Mutating a minibinder against a dienelactone hydrolase domain protein

The target is a dienelactone hydrolase domain-containing protein from the Elliptochloris clade.

Target sequence: MAEFKQCCDPGTEWDGTPKGMVSSIAGLSAYLSKPENPLPGTPAIFLIHDVFGWELKNVRLFADKMAQQGFLTVVPDLFHNQAMKPMDWSKLPVFLAKFPVDKCLPEAKAVVKALREEHGASAVGAQGFCWGGKYAALLLAAGPDGTDAGVISHGSLLSEQDIKAIERPVWFQFSDNDKQIPKDFRLQIEEMLKTKPGCGSKFYEGQEHGWTMRGDEKDSGVAAAAADAFKGALEFFRARLGAK

Starting binder sequence: SNVENIIQDFKLTIKIARDEKGVIITEEQAKEYIEELKENEDLTEEEIEEMYEEIMKHIKSLQ

Predicted complex (target, then binder):
Amino acid sequence: MAEFKQCCDPGTEWDGTPKGMVSSIAGLSAYLSKPENPLPGTPAIFLIHDVFGWELKNVRLFADKMAQQGFLTVVPDLFHNQAMKPMDWSKLPVFLAKFPVDKCLPEAKAVVKALREEHGASAVGAQGFCWGGKYAALLLAAGPDGTDAGVISHGSLLSEQDIKAIERPVWFQFSDNDKQIPKDFRLQIEEMLKTKPGCGSKFYEGQEHGWTMRGDEKDSGVAAAAADAFKGALEFFRARLGAK
Amino acid sequence: SNVENIIQDFKLTIKIARDEKGVIITEEQAKEYIEELKENEDLTEEEIEEMYEEIMKHIKSLQ
Repeated sequence: MAEFKQCCDPGTEWDGTPKGMVSSIAGLSAYLSKPENPLPGTPAIFLIHDVFGWELKNVRLFADKMAQQGFLTVVPDLFHNQAMKPMDWSKLPVFLAKFPVDKCLPEAKAVVKALREEHGASAVGAQGFCWGGKYAALLLAAGPDGTDAGVISHGSLLSEQDIKAIERPVWFQFSDNDKQIPKDFRLQIEEMLKTKPGCGSKFYEGQEHGWTMRGDEKDSGVAAAAADAFKGALEFFRARLGAK
Repeated sequence: SNVENIIQDFKLTIKIARDEKGVIITEEQAKEYIEELKENEDLTEEEIEEMYEEIMKHIKSLQ
């Protein structure tokens, strides 16, 4: 099973059909999901995709669930339709080198700006998964150009300096035995968050990197942990962005 | 571009591929990847040379 997962695996495809629409934001292709009857100033959530990109069914279903809870939710394509299909892990270094912070952070900031100015969002949060977690952190350090709150789910490529620079509320969701955030670094992050107002985290014992987005819904333990992570993110955004 | 961040991410993802997926990126593959970046990115010749030195050192340290 593990070898099969390595070879072909964007994770387990969830049941359901995406109900939002393909559109654009800040010049990027984007999946957009809206509350049924949005009020003026509906707060927005920027979902920052993992290495599998914005077309993954699961991230679109995740966006729909957030929209059903009252958030204008968007999944912009930060890979410009170049996500690897199928994934070739041996090429990940050269692939991600084509999407450096100097390119992607300005684009992420432009999305936040468009949500505020073109979509009228009263507040903007971001939730980043794996690769996208780096950008959720960087946006929380970007002052007026950044987000008001963020959730980082099994983040990747994070440095101590990225965490230190966070200026706005963050909620971390840590997997177990995650080599991308080793135990010592996780404990360091947890300690650093204690001095940052409105910040916190939850550690999900037994859950693997990616469980919140790519976990097998037919495994009851994984499903329960993913549902808890969704609920935790939702409650955090409700508290910080003011939506119902 | 900030070549130091690119080099760091490159090193981390080589290690991730090995440690999490059992995929070994060889010196020959890394050279091909760096040449691909040279053709497609705004990196100077000096930045490419730095990348070669740092990435090859990193791969050797993982052996």

Every structure and outcome here is a computed prediction, not a laboratory measurement.

What do the binder mutations I14->V and Y33->H do to the starting design? The modelled interface deteriorates sharply, and both are dropped. Originally I14, on helix 1, touches target P93, while Y33, on helix 2, lies against target S90, K91 and V94 and hydrogen-bonds to the S90 backbone. Smaller side chains may cover this patch poorly, but the mutant cannot be placed reliably, so its contacts are unknown.

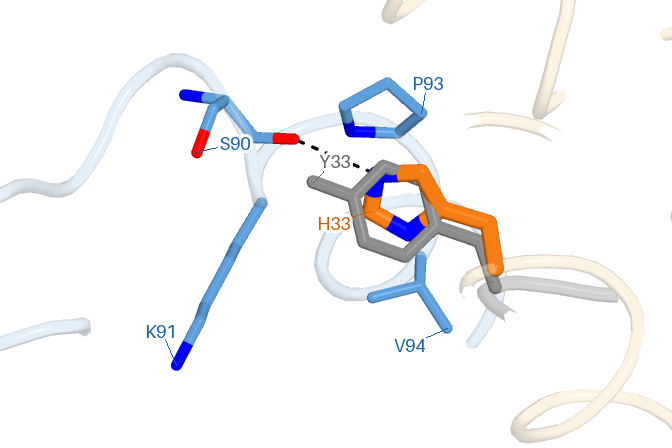
Binder Y33->H near target S90, K91, P93 and V94, with the old side chain gray, the new one orange and target residues blue. In every panel, a dashed line is a polar contact in that particular model; the text follows the consensus of the predictions, so the two can differ.

How do Q29->Y and L37->I fare on the binder's helix 2? The calculation disfavors them, so the starting sequence remains the working design. Q29 only grazes target S90, whereas Y29 hydrogen-bonds to its backbone and meets target P93. However, I37 keeps target A97 but loses V94, and the binder shifts, breaking its E20 hydrogen bond to target Q180. The losses may outweigh the gains.

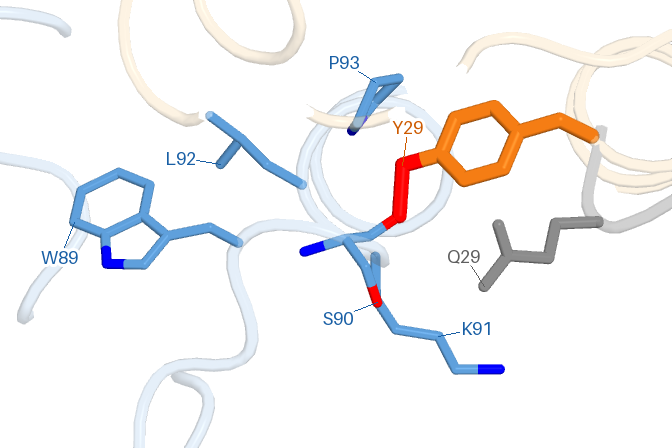
Binder Q29->Y beside target W89, S90 and P93.

What follows from pairing E20->W with Y33->F in the binder? This is expected to hurt badly, and neither is kept. Tryptophan replaces a glutamate that touches target K179 and hydrogen-bonds to Q180, while phenylalanine lacks tyrosine's hydrogen-bonding hydroxyl. No dependable placement emerges, and this round cannot separate the two effects.

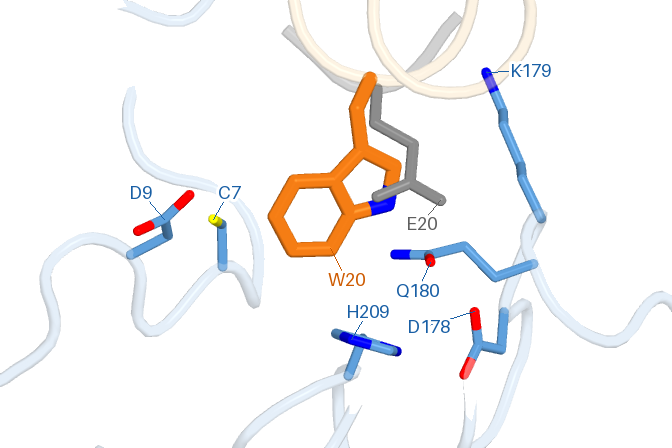
Binder E20->W near target D178, K179 and Q180.

What about E41->A alone, in a binder loop? The modelled interface improves, and A41 enters the working design. The glutamate only brushes target K98, and the alanine makes no lasting contact, so the contacts do not explain the gain.

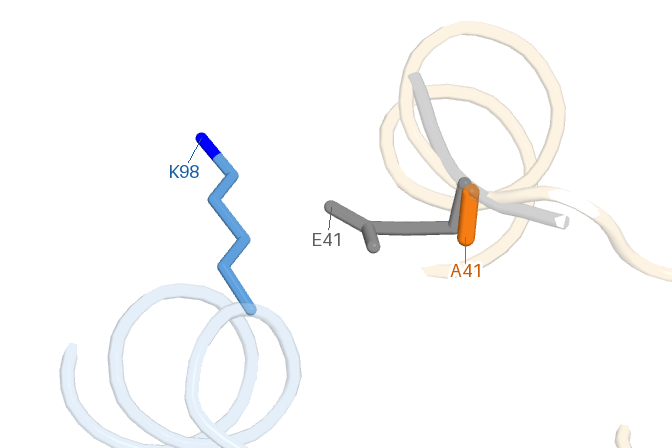
Binder E41->A with target K98.

Does D19->V on the binder's helix 1 make a difference? It is expected to hurt, so D19 stays. Both side chains rest against target K179, but the hydrogen bond from the binder's backbone to that lysine disappears. An acidic residue probably suits this positively charged neighbor better.

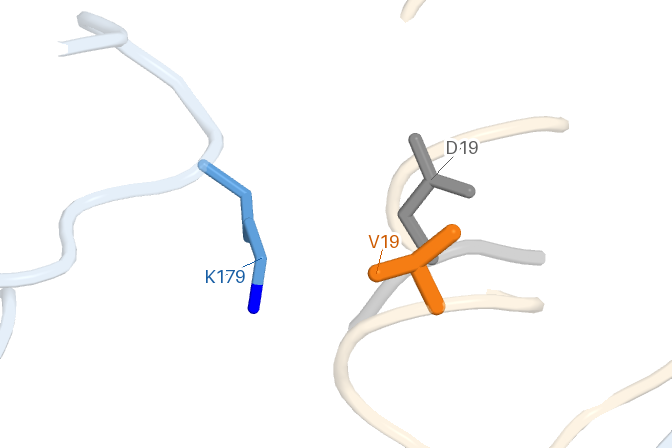
Binder D19->V with target K179.

Where do the binder mutations L12->Y and E20->D lead? The prediction is essentially unchanged, and neither is adopted. Y12 retains target L157 and adds a hydrogen bond to the backbone of target Q180. The shorter D20 still touches target K179 and no longer sits close to the like-charged D178. Binder T13 loses target L92, which may offset these gains.

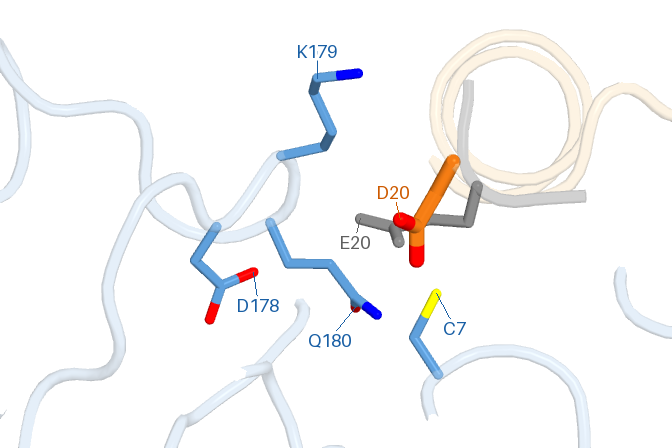
Binder E20->D near target D178, K179 and Q180.

What happens with L12->Q and A17->L on the binder's helix 1? The calculation favors the pair, and both are carried forward. Q12 keeps the contact with target L157. Where alanine scarcely reaches target W89, L17 settles against both W89 and P93. Covering these nonpolar rings is a plausible source of the gain, though neither mutation is tested alone.

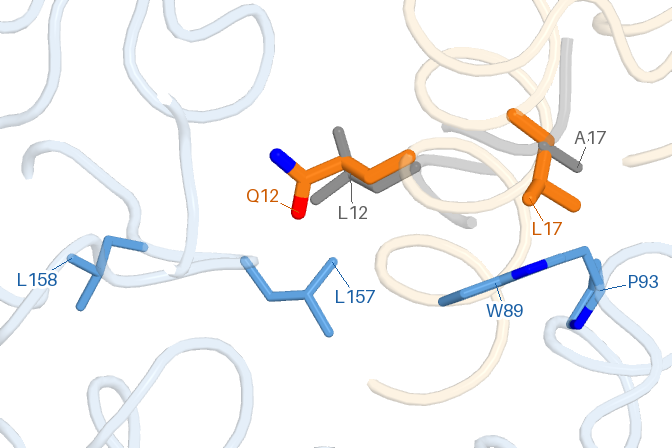
Binder A17->L and L12->Q with target W89, P93, L157 and L158.

How does the binder respond to D9->L with Q12->E? The modelled interface deteriorates greatly, and the pair is discarded. Both positions still touch target L157, and L9 even adds target L96 and A97, although binder E20 loses its hydrogen bond to target Q180. The contacts do not readily explain so large a setback; moving a negative charge within this nonpolar patch may contribute.

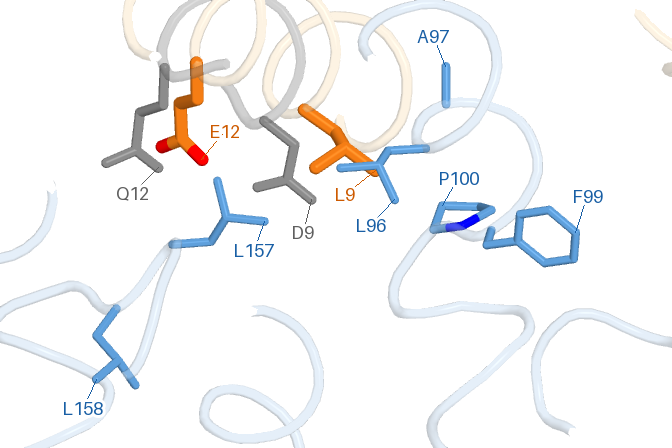
Binder D9->L and Q12->E near target L96, A97 and L157.

What comes of Y33->T and L37->R on the binder's helix 2? They are disfavored by the calculation and left behind. T33 gives up target S90 and K91, sitting instead on P93 and V94 with a hydrogen bond to the V94 backbone. R37 keeps only target A97, and the binder shifts, losing contacts made by its N2, I6 and D9. A small polar residue and a charged one may fit this largely nonpolar surface poorly.

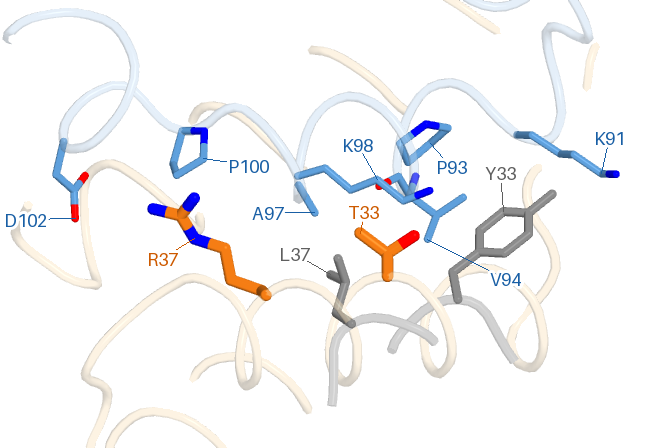
Binder Y33->T and L37->R near target P93, V94 and A97.

What if the binder takes T13->L and Q29->L? The modelled interface improves, and both join the working design. Position 13 keeps target P93 and trades L92 for L96, while position 29 goes from skimming target S90 to resting on P93 and V94. The binder repositions, losing some helix 1 contacts, but its D9 forms a salt bridge with target K134 and its Q12 hydrogen-bonds to the backbone of target L158. The two leucines probably help enclose P93, though their shares cannot be separated.

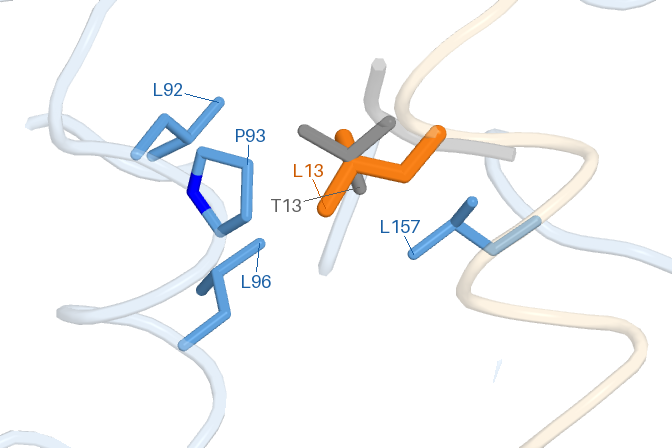
Binder T13->L with target L92, P93 and L96.

How do Y33->N and E36->R affect the binder? They are expected to hurt severely and are not retained. N33 exchanges target P93 and A97 for V94 and a hydrogen bond to the S90 backbone. E36 lies along target V94, A97 and K98, whereas R36 ends up near the positive target K91. The binder moves and loses its salt bridge to target K134. Lost aromatic packing and charge repulsion could both contribute.

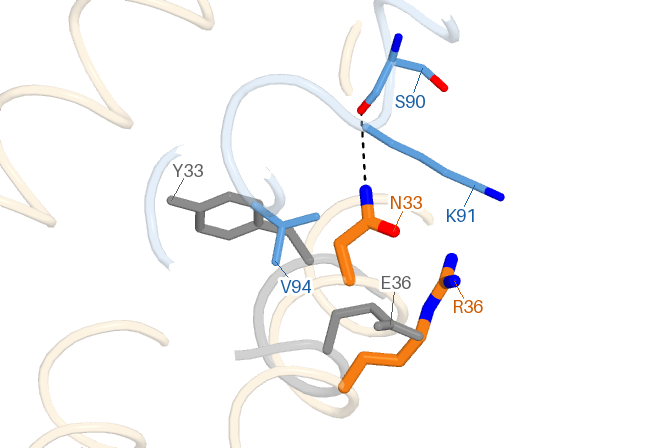
Binder Y33->N and E36->R near target S90, K91 and V94, with the old binder overlaid on the new placement.

Does K21->R on the binder's helix 1 change the prediction? Hardly at all, and lysine stays. K21 touches target W89, hydrogen-bonds to the backbone of target C7 and forms a salt bridge with the target's own D9. Arginine keeps only W89, suggesting that those polar links are dispensable.

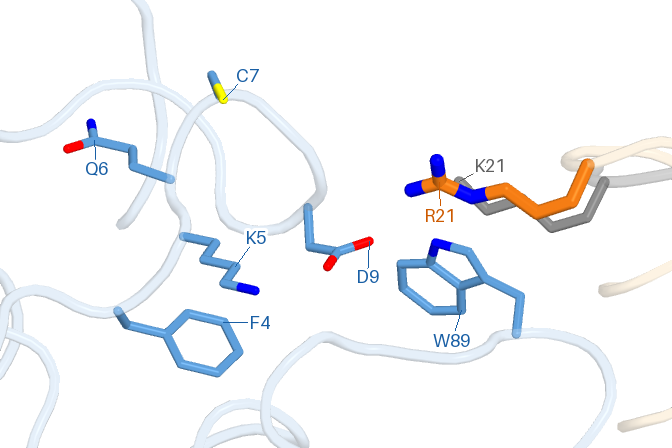
Binder K21->R near target C7, D9 and W89.

What does a round of Y33->F and E54->D do for the binder? The modelled interface holds level, and the working design is unaltered. F33 covers target P93 and A97 as tyrosine does, and position 54, on helix 3, has no lasting target contact either way. The hydroxyl thus seems unnecessary here. That casts suspicion on E20->W in the earlier pairing, although the binder has shifted since.

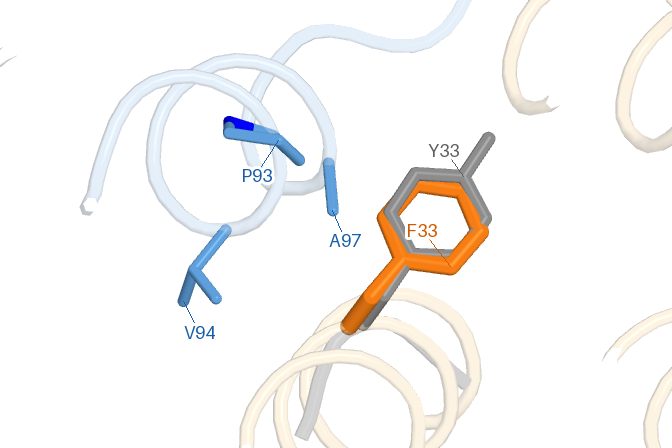
Binder Y33->F with target P93, V94 and A97.

And I16->M on the binder's helix 1? The calculation shows no real preference, so I16 remains. Either side chain leans on target Q180. The salt bridge to target K134 and binder E20's hydrogen bond to Q180 both vanish without evident cost.

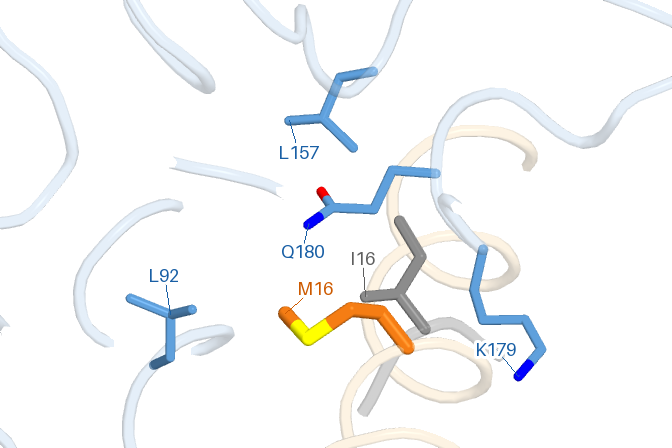
Binder I16->M near target L157, K179 and Q180.

What results from N2->K and N5->D near the binder's amino terminus? The predicted effect is neutral, and neither is taken up. K2 replaces a hydrogen bond to target D102 with a salt bridge, while position 5 has no stable target partner before or after. Trading one polar link for another may gain little.

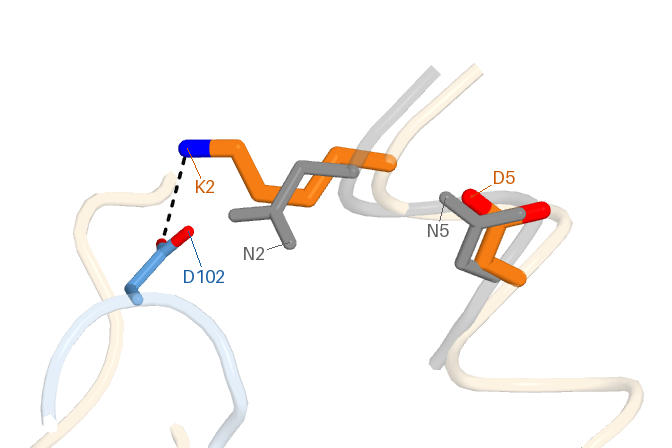
Binder N2->K and N5->D with target D102.

How do D9->I and K21->E play out in the binder? The calculation strongly disfavors them, and both are rejected. They remove the binder's halves of the salt bridges to target K134 and target D9, and E21 could repel the latter. That remains an inference, since the mutant has no trustworthy modelled position.

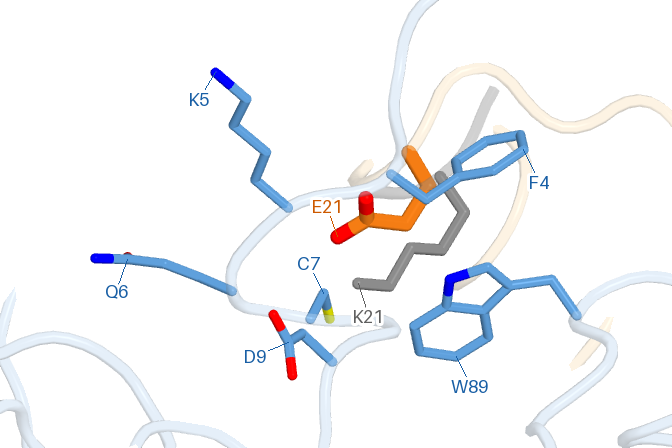
Binder K21->E near target C7, D9 and W89.

What is the effect of V23->I in the loop after the binder's helix 1? The modelled interface is about as good as before, and valine is kept. Both residues contact target W89 and S90, so the extra carbon appears to add little. The salt bridge to target K134 again lapses without clear penalty.

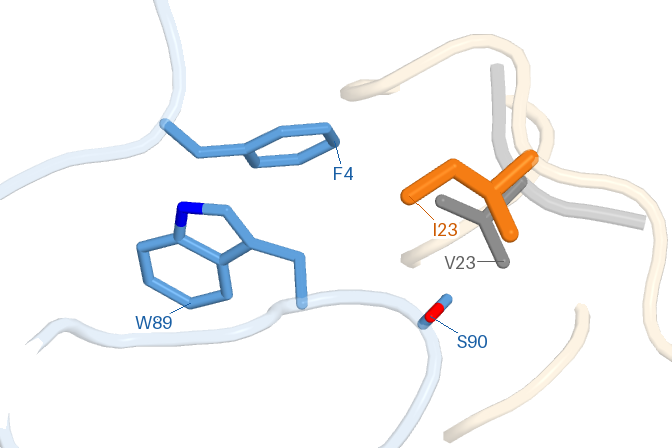
Binder V23->I with target F4, W89 and S90.

The best design overall carries L12->Q, T13->L, A17->L, Q29->L and E41->A. Its interface is predicted with confidence and is greatly favored over the starting one.

Final binder sequence: SNVENIIQDFKQLIKILRDEKGVIITEELAKEYIEELKENADLTEEEIEEMYEEIMKHIKSLQ

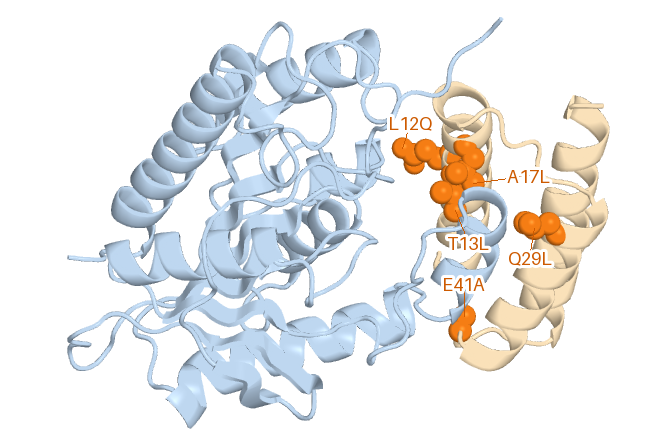
The whole final complex, with the target pale blue, the binder pale orange and the side chains that differ from the start as orange spheres.

The predictions favor a binder that covers target W89, P93, V94, L96 and A97 with nonpolar side chains: leucines at binder positions 13, 17, 29 and 37, valine or isoleucine at 23, and tyrosine or phenylalanine at 33. Around this core they favor a polar rim, with binder D9 near target K134, Q12 by target L157 and L158, D19 and an acidic residue at 20 toward target K179, lysine or arginine at 21 by target W89, and E36 by target K98. Alanine is preferred to glutamate at binder position 41, while positions 2, 5, 16 and 54 tolerate the changes tried.

The calculation disfavors valine at binder position 19, along with designs that put nonpolar residues at 9, glutamate at 12 or 21, tryptophan at 20, tyrosine at 29, smaller polar residues at 33, arginine at 36, or isoleucine or arginine at 37. Apart from D19->V, these warnings come from paired mutations, so they apply most firmly to the combinations tried.